The target is a bacterial 2Fe-2S ferredoxin-type domain-containing protein.

Target sequence: MAAELEAFQVTFLLPSGEQPTIPIGREEHIWDAASAAGIKLPAMCHQGYCLTCSARLVDGGEVDQTDSLVYYPEDRDAGFVLPCTGKPRSDLRLRTHQAKQMREFRKGRKLIAPYSWSEE

Starting antibody Fv: VH: EVQLVQSGAEVKKPGSSVKVSCKASGGTFRYSIISWVRQAPGQGLEWMGGILIIVDKENYAQKFQGRVTITADESTSTAYMELSSLRSEDTAVYYCARKDILSPFQAFDSWGQGTLVTVSS VL: NFMLTQPHSVSESPGKTVTISCTRSSGNIGNYNVYWYQQRPGSAPTTVIYRDDKRPSGVPDRFSGSIDSSSNSASLTISGLKTEDEADYYCQSGEIRRPGTVFGGGTKLTVL

Computed backbone of the complex, before any changes:
Amino acid sequence: MAAELEAFQVTFLLPSGEQPTIPIGREEHIWDAASAAGIKLPAMCHQGYCLTCSARLVDGGEVDQTDSLVYYPEDRDAGFVLPCTGKPRSDLRLRTHQAKQMREFRKGRKLIAPYSWSEE
Amino acid sequence: EVQLVQSGAEVKKPGSSVKVSCKASGGTFRYSIISWVRQAPGQGLEWMGGILIIVDKENYAQKFQGRVTITADESTSTAYMELSSLRSEDTAVYYCARKDILSPFQAFDSWGQGTLVTVSS
Amino acid sequence: NFMLTQPHSVSESPGKTVTISCTRSSGNIGNYNVYWYQQRPGSAPTTVIYRDDKRPSGVPDRFSGSIDSSSNSASLTISGLKTEDEADYYCQSGEIRRPGTVFGGGTKLTVL
């Protein structure tokens, strides 16, 4: 049973310079697995709209973001990931703490960018 | 300072439906999650469901799945909750409440005044 | 599914401090956001604490929230009690991706 469940090696590139790697199951949310392993990641809404949890793929990879309330094709193409609602579909290397970068990216494309939107 | 104003009290027969409106003013309706919470007489608060306006996506409590429909009309800044197959235990005050998805607050910042729905034969 | 259990009622004298508990039946309460609402008779609820221990603008600092992981509970503490604090108080929490979907049963606060 457990040996048949697909899991992926996920590495978090943290601001400290630490790069912990943990196995995360295909149906696990990335943030939840990190939290259970003692890796502290930012989050606020946990529903995939506030961008606080934002991360960015370093070496490609695939993440299922269908649980996210607001996630655009442009985000995927730019390699942004919302770990609070994302599930791995490959091994991943994620640069964490990317909320500012993702908000600037969204704003530059006139997409919804929470907190930056408050200045309209 | 979003204000939510709900439609008036209703008296309904068992087996019928009720549709309660929640009109928002003062703020950005488009960036709202509108939730519906009911309170039976002398009882506590019960979450029924909600809708994220900008993407028109609903979520319902399992207890109400199949009986409740939540919709919104951006042109009038109004959300609606419709509860079908009414029973006497559906007698309650129905509240709408708003969360602004752009706000770091990330909690209900506004509640409607409530709408009493009485279900009696 | 989980439940949030509150005492049915609490009472205390003006000027004193009261604490209202909110115990989660399953899952570690520290992993989920907790909210507190005040409801005065005949009125809609208002938020007094959000995300465990934060106060909205306009809520006096005598209202505070806390989490106790050892008892798997949240607490609302009201110091310097005033007669206008007499109300029903509800905690609320949820799952990580479905926050705010479960309310506690409510606590009637009487200020004697």

Every structure and binding outcome here is a computed prediction, not a measurement.

## Variant 1: H:L52A

Q: In CDR-H2, H:L52 rests against the target's L69 (H: and L: mark the antibody's heavy and light chains, target residues have no prefix, and each chain is numbered sequentially). Would H:L52A strengthen the binder's grip?

A: Yes, predicted binding is far stronger, and this variant becomes the incumbent, the design to beat. Alanine still touches L69, but the pose shifts: H:I33 reaches L69 and H:V55 meets V70 and Y72, while L:I96 leaves H46 and L:R97 loses much of its contact with H29. The smaller side chain probably lets the heavy chain settle against this hydrophobic loop.

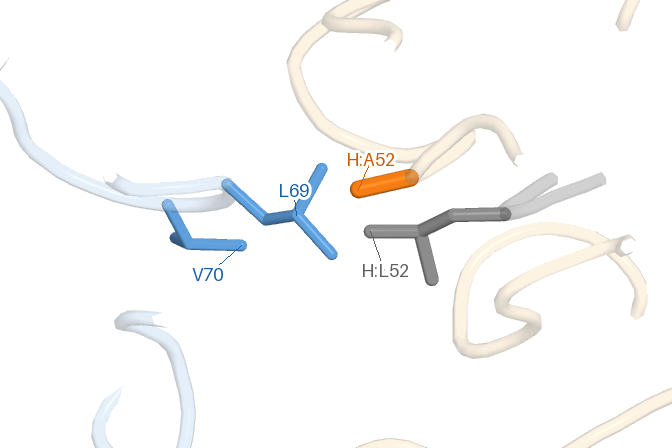
H:L52A beside L69 and V70, with the old side chain gray, the new one orange and target residues blue. The close-ups each come from a single predicted structure, whose polar contacts are dashed; the text goes by what most predictions agree on, which may be fewer bonds.

## Variant 2: H:I54W

Q: H:I54 leans on I112. Is H:I54W tolerated without loss of affinity?

A: No, predicted affinity falls sharply, so isoleucine stays. No reliable pose emerges, though tryptophan may simply be too bulky here.

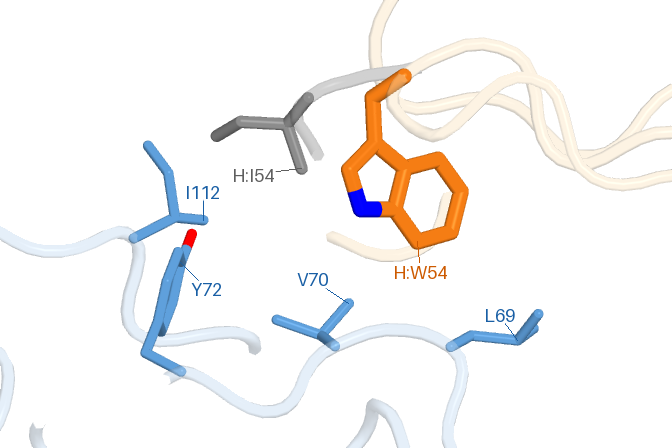
H:I54W with the target's L69, V70, Y72 and I112.

## Variant 3: L:R97K

Q: L:R97, in CDR-L3, makes a backbone hydrogen bond to H29. Will the target be bound less tightly after L:R97K?

A: No, it is modelled as bound about equally tightly, and the incumbent stands. Lysine only grazes H29 and D32, suggesting that the hydrogen bond contributes little.

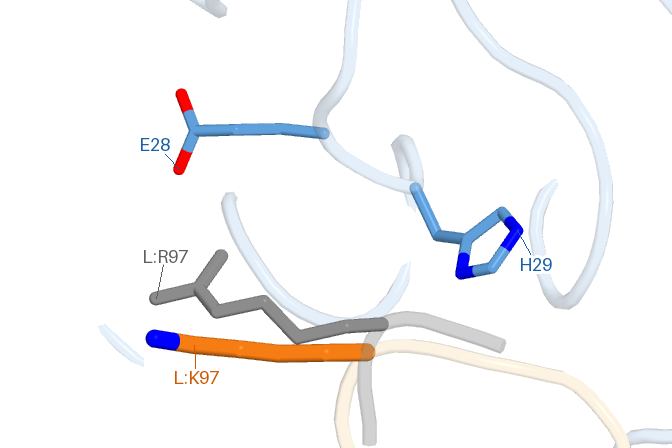
L:R97K near the target's E28 and H29.

## Variant 4: H:I33L and H:L102M

Q: H:I33 in CDR-H1 touches Y49 and L69, while H:L102 in CDR-H3 touches I112 and P114. Is the variant with H:I33L and H:L102M going to bind worse?

A: No, it is expected to bind about equally, and the pair is not kept. H:L33 holds the same partners, and H:M102 meets I112 and A113. H:P104 gains Y115 as H:A52 loses L69, apparently an even trade of hydrophobic contacts.

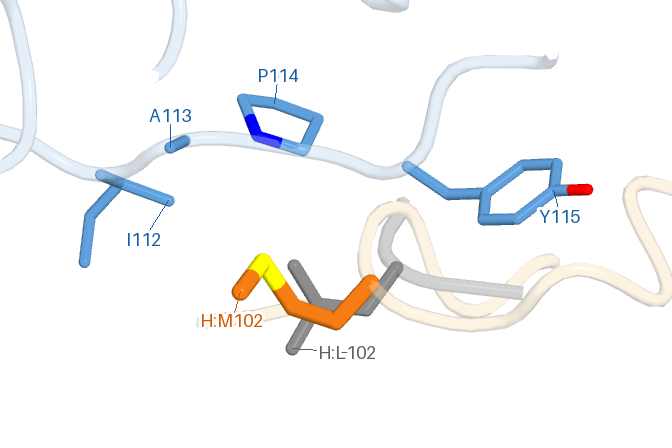
H:L102M alongside the target's I112, A113, P114 and Y115.

## Variant 5: H:K57M and H:P104L

Q: H:K57 in CDR-H2 hydrogen-bonds to the backbone of T66 and S68 and lies against L69, while H:P104 in CDR-H3 sits on W117. Does combining H:K57M and H:P104L weaken binding?

A: Yes, greatly in the prediction, and both are dropped. H:M57 finds no lasting contact. H:L104 meets Y115, which also gains hydrogen bonds from H:S103 and H:Q106, and H:Q106 reaches Y49. Methionine's inability to donate lysine's hydrogen bonds is a plausible cause, though neither mutation is tested alone.

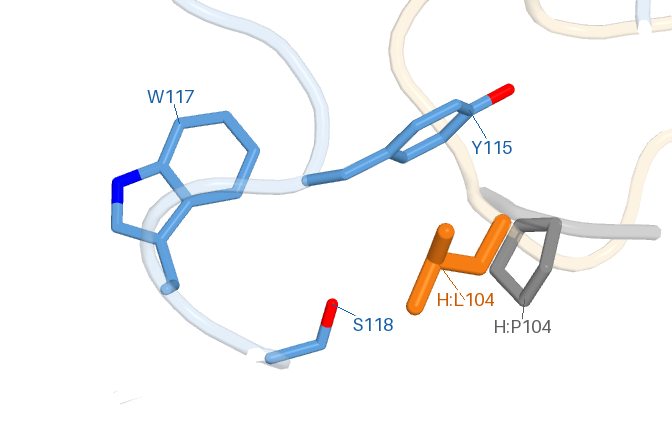
H:P104L with the target's Y115, W117 and S118.

## Variant 6: H:I33V and H:K57L

Q: H:I33 contacts Y49 and L69, and H:K57 holds T66, S68 and L69. How do H:I33V and H:K57L change affinity?

A: They lower predicted affinity by a wide margin, so the incumbent remains. Neither new residue keeps a stable contact. The pose shifts, pulling H:V55 off V70 and Y72 and H:N59 off L69, while L:E95 reaches Q47 and L:R98 bonds with D32 and H46. These light-chain gains seem a poor substitute for the CDR-H2 hold.

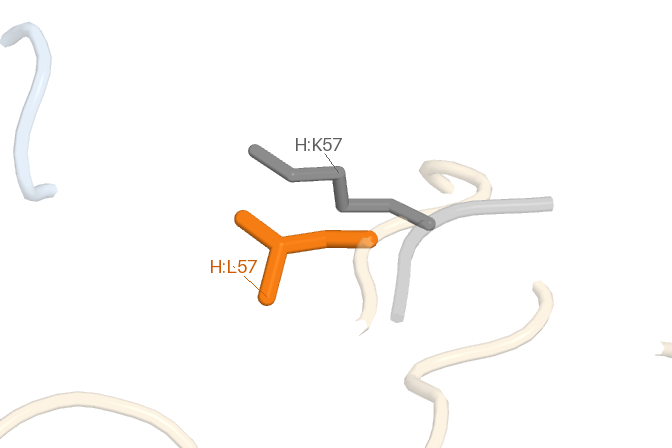
H:K57L, with the old binder laid onto the new pose and no target residue near enough to draw.

## Variant 7: H:I33Y

Q: H:I33 lies against Y49 and L69. Would H:I33Y strengthen the grip?

A: No, computed binding stays roughly where it was, and isoleucine remains. Tyrosine keeps L69 and exchanges Y49 for packing and a hydrogen bond at Q47, while L:R97 gains a salt bridge to D32. The ring appears to fit, but its gains may only offset what it gives up.

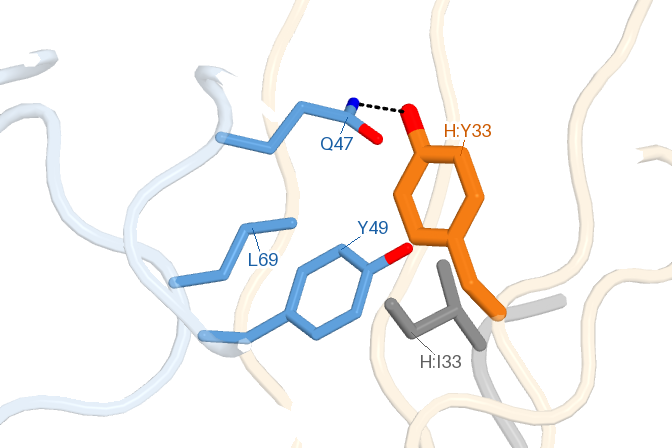
H:I33Y among the target's Q47, Y49 and L69.

## Variant 8: H:P104W

Q: H:P104 rests on W117. Is H:P104W tolerated without loss of affinity?

A: Yes, with predicted affinity about unchanged, though it is not adopted. Tryptophan lies against E119 instead, and L:Y32 loses W31. This position probably has enough open space to accept bulk without profiting from it.

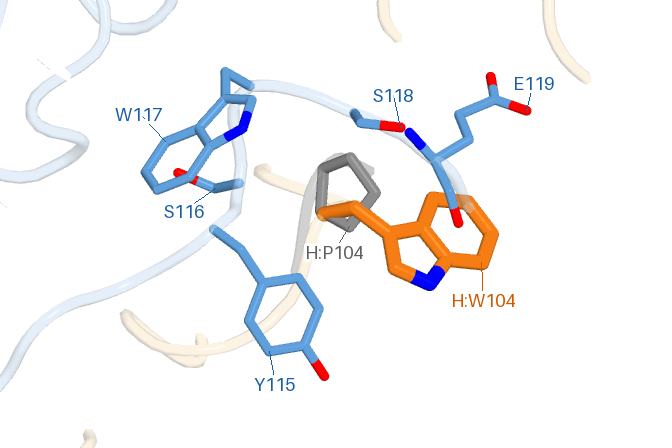
H:P104W beside the target's Y115 through E119.

## Variant 9: H:E58P and L:N33D

Q: H:E58 in CDR-H2 just brushes L69, and L:N33 in CDR-L1 hydrogen-bonds to the M44 backbone. Will the target be bound less tightly after H:E58P and L:N33D?

A: Yes, less tightly as modelled, and neither is kept. H:P58 has no consistent contact, and L:D33 only skims M44. H:K57 loses L69, although H:I54 gains V70. Aspartate lacks asparagine's hydrogen-bond donor and proline may distort CDR-H2, so either could be responsible.

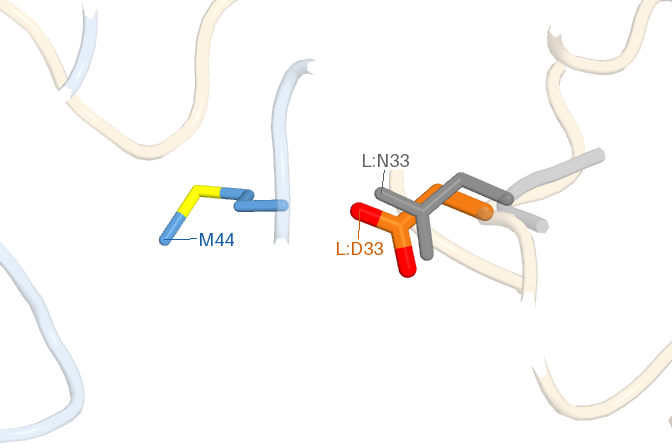
L:N33D next to the target's M44.

## Variant 10: H:Y31N and H:Q106N

Q: H:Y31 in CDR-H1 touches I112, and H:Q106 in CDR-H3 touches M44. Is the variant with H:Y31N and H:Q106N going to bind worse?

A: No, it is predicted to bind about equally, leaving the incumbent in place. H:N31 hardly reaches I112, but H:N106 keeps M44 and hydrogen-bonds to Y49, and H:P104 gains Y115. The losses and gains may cancel.

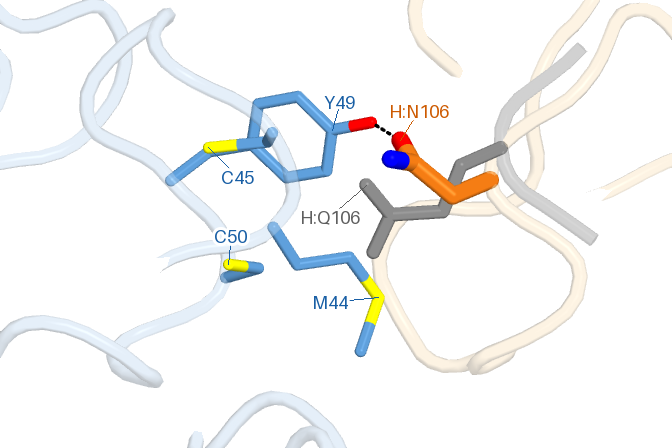
H:Q106N with the target's M44, C45, Y49 and C50.

## Variant 11: H:L102Q and H:Q106D

Q: H:L102 sits against I112 and P114, and H:Q106 against M44. Do H:L102Q and H:Q106D weaken binding?

A: No, modelled binding looks unaffected, and the incumbent carries on. H:Q102 retains I112, H:D106 moves to W117, and H:P104 picks up Y115. These positions may be exposed enough to accept more polar side chains.

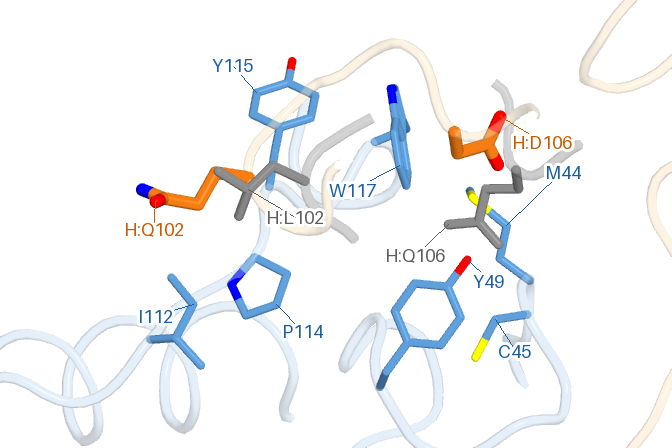
H:L102Q and H:Q106D amid target residues including M44, I112, P114 and W117.

## Variant 12: L:N31D and L:G100A

Q: L:N31 in CDR-L1 lies on W31, hydrogen-bonds to S35 and makes a backbone hydrogen bond to H46, while L:G100 in CDR-L3 grazes Q47. How do L:N31D and L:G100A change affinity?

A: They leave predicted affinity about the same and are not carried forward. L:D31 loses the H46 bond, and L:A100 has no stable partner. The W31 and S35 contacts survive, probably because aspartate resembles asparagine in shape and can still accept a hydrogen bond.

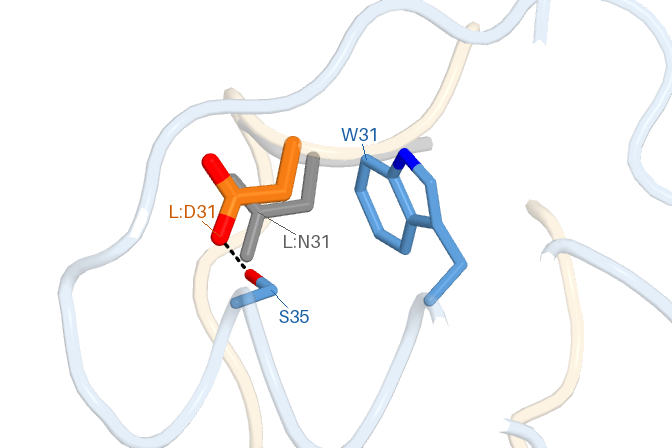
L:N31D beside the target's W31 and S35.

## Variant 13: H:K57V and L:E95D

Q: H:K57 engages L69 and the backbone of T66 and S68, whereas L:E95 in CDR-L3 has no regular partner. Would H:K57V and L:E95D strengthen the grip?

A: No, the predicted grip is far weaker, and both are discarded. The pose is too uncertain to read contacts from. Valine is short and has no side-chain donor, so losing lysine's hydrogen bonds is again a plausible explanation.

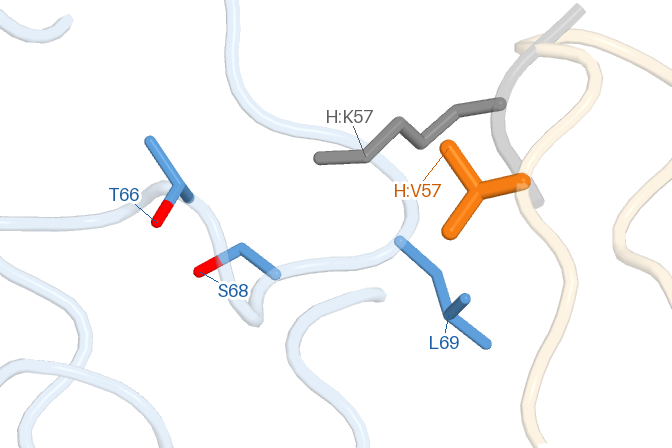
H:K57V with the target's T66, S68 and L69.

## Variant 14: H:L102M and L:Y32K

Q: H:L102 touches I112 and P114, while L:Y32 in CDR-L1 lies against W31 and H46 and hydrogen-bonds to D32. Are H:L102M and L:Y32K tolerated without loss of affinity?

A: Yes, predicted affinity even improves, and both join the incumbent. H:M102 rests on P114, and L:K32 keeps H46 while forming a salt bridge with D32. H:I54 gains V70 and H:K99 hydrogen-bonds to Q47, though H:N59 leaves L69. The charge pair is an appealing explanation, since variant 4 includes H:L102M without benefit, but L:Y32K is never tested alone.

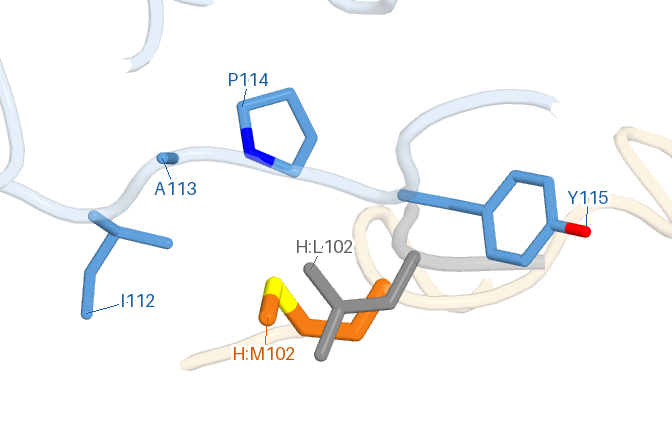
H:L102M near the target's I112, A113, P114 and Y115.

## Variant 15: L:E95P and L:R97K

Q: In this incumbent, L:E95 lightly brushes C45, H46 and Q47, and L:R97 has no persistent contact. Will the target be bound less tightly after L:E95P and L:R97K?

A: No, it is predicted to be bound more tightly, and both are kept. L:P95 only skims H46, as L:K97 does H29. H:N59 regains L69, and H:K99 loses its Q47 bond. These contacts do not explain the gain, though proline might steady CDR-L3.

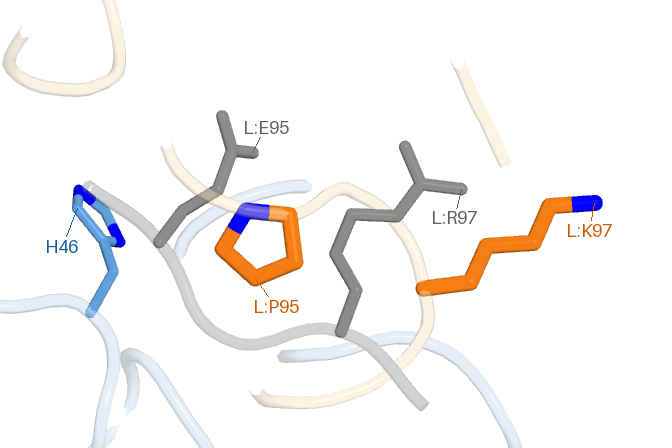
L:E95P and L:R97K near the target's H46, with the old binder laid onto the new pose.

## What this target wants

The best design is variant 15, which carries H:L52A, H:L102M, L:Y32K, L:E95P and L:R97K. It has a confidently modelled interface and is predicted to bind far better than the start.

Final sequence: VH: EVQLVQSGAEVKKPGSSVKVSCKASGGTFRYSIISWVRQAPGQGLEWMGGIAIIVDKENYAQKFQGRVTITADESTSTAYMELSSLRSEDTAVYYCARKDIMSPFQAFDSWGQGTLVTVSS VL: NFMLTQPHSVSESPGKTVTISCTRSSGNIGNKNVYWYQQRPGSAPTTVIYRDDKRPSGVPDRFSGSIDSSSNSASLTISGLKTEDEADYYCQSGPIKRPGTVFGGGTKLTVL

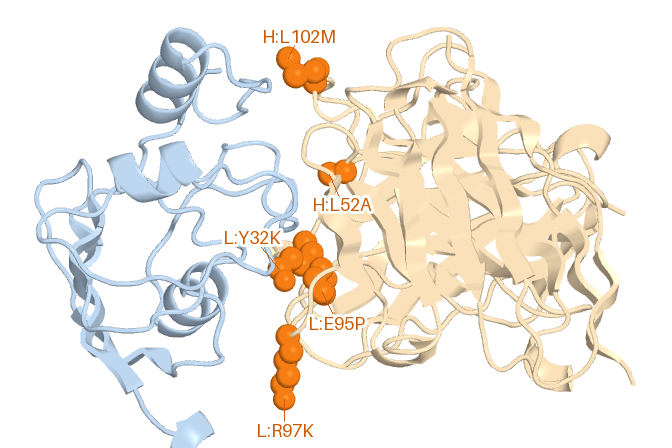
The final complex, with the target pale blue, the binder pale orange and side chains that differ from the start as orange spheres.

The predictions favor a close hydrophobic fit around L69, V70 and Y72. A small residue at H:52 gives the clearest gain, with H:I33, H:I54 and H:V55 covering that loop. They also favor keeping H:K57, a long hydrogen-bond donor that reaches the T66 and S68 backbone. Every variant with a nonpolar replacement fares far worse, although each carries a second mutation.

On the light chain, the favored arrangement is polar: a positive L:K32 facing D32, an amide at L:N33 for the M44 backbone, and a hydrogen-bond partner for S35 at L:31. CDR-H3 covers M44, Y49 and the stretch from I112 to W117, with latitude in side chain at H:102, H:104 and H:106.

The predictions argue against restoring leucine at H:52, placing tryptophan at H:54, stripping H:57 of its lysine, or pairing proline at H:58 with aspartate at L:33.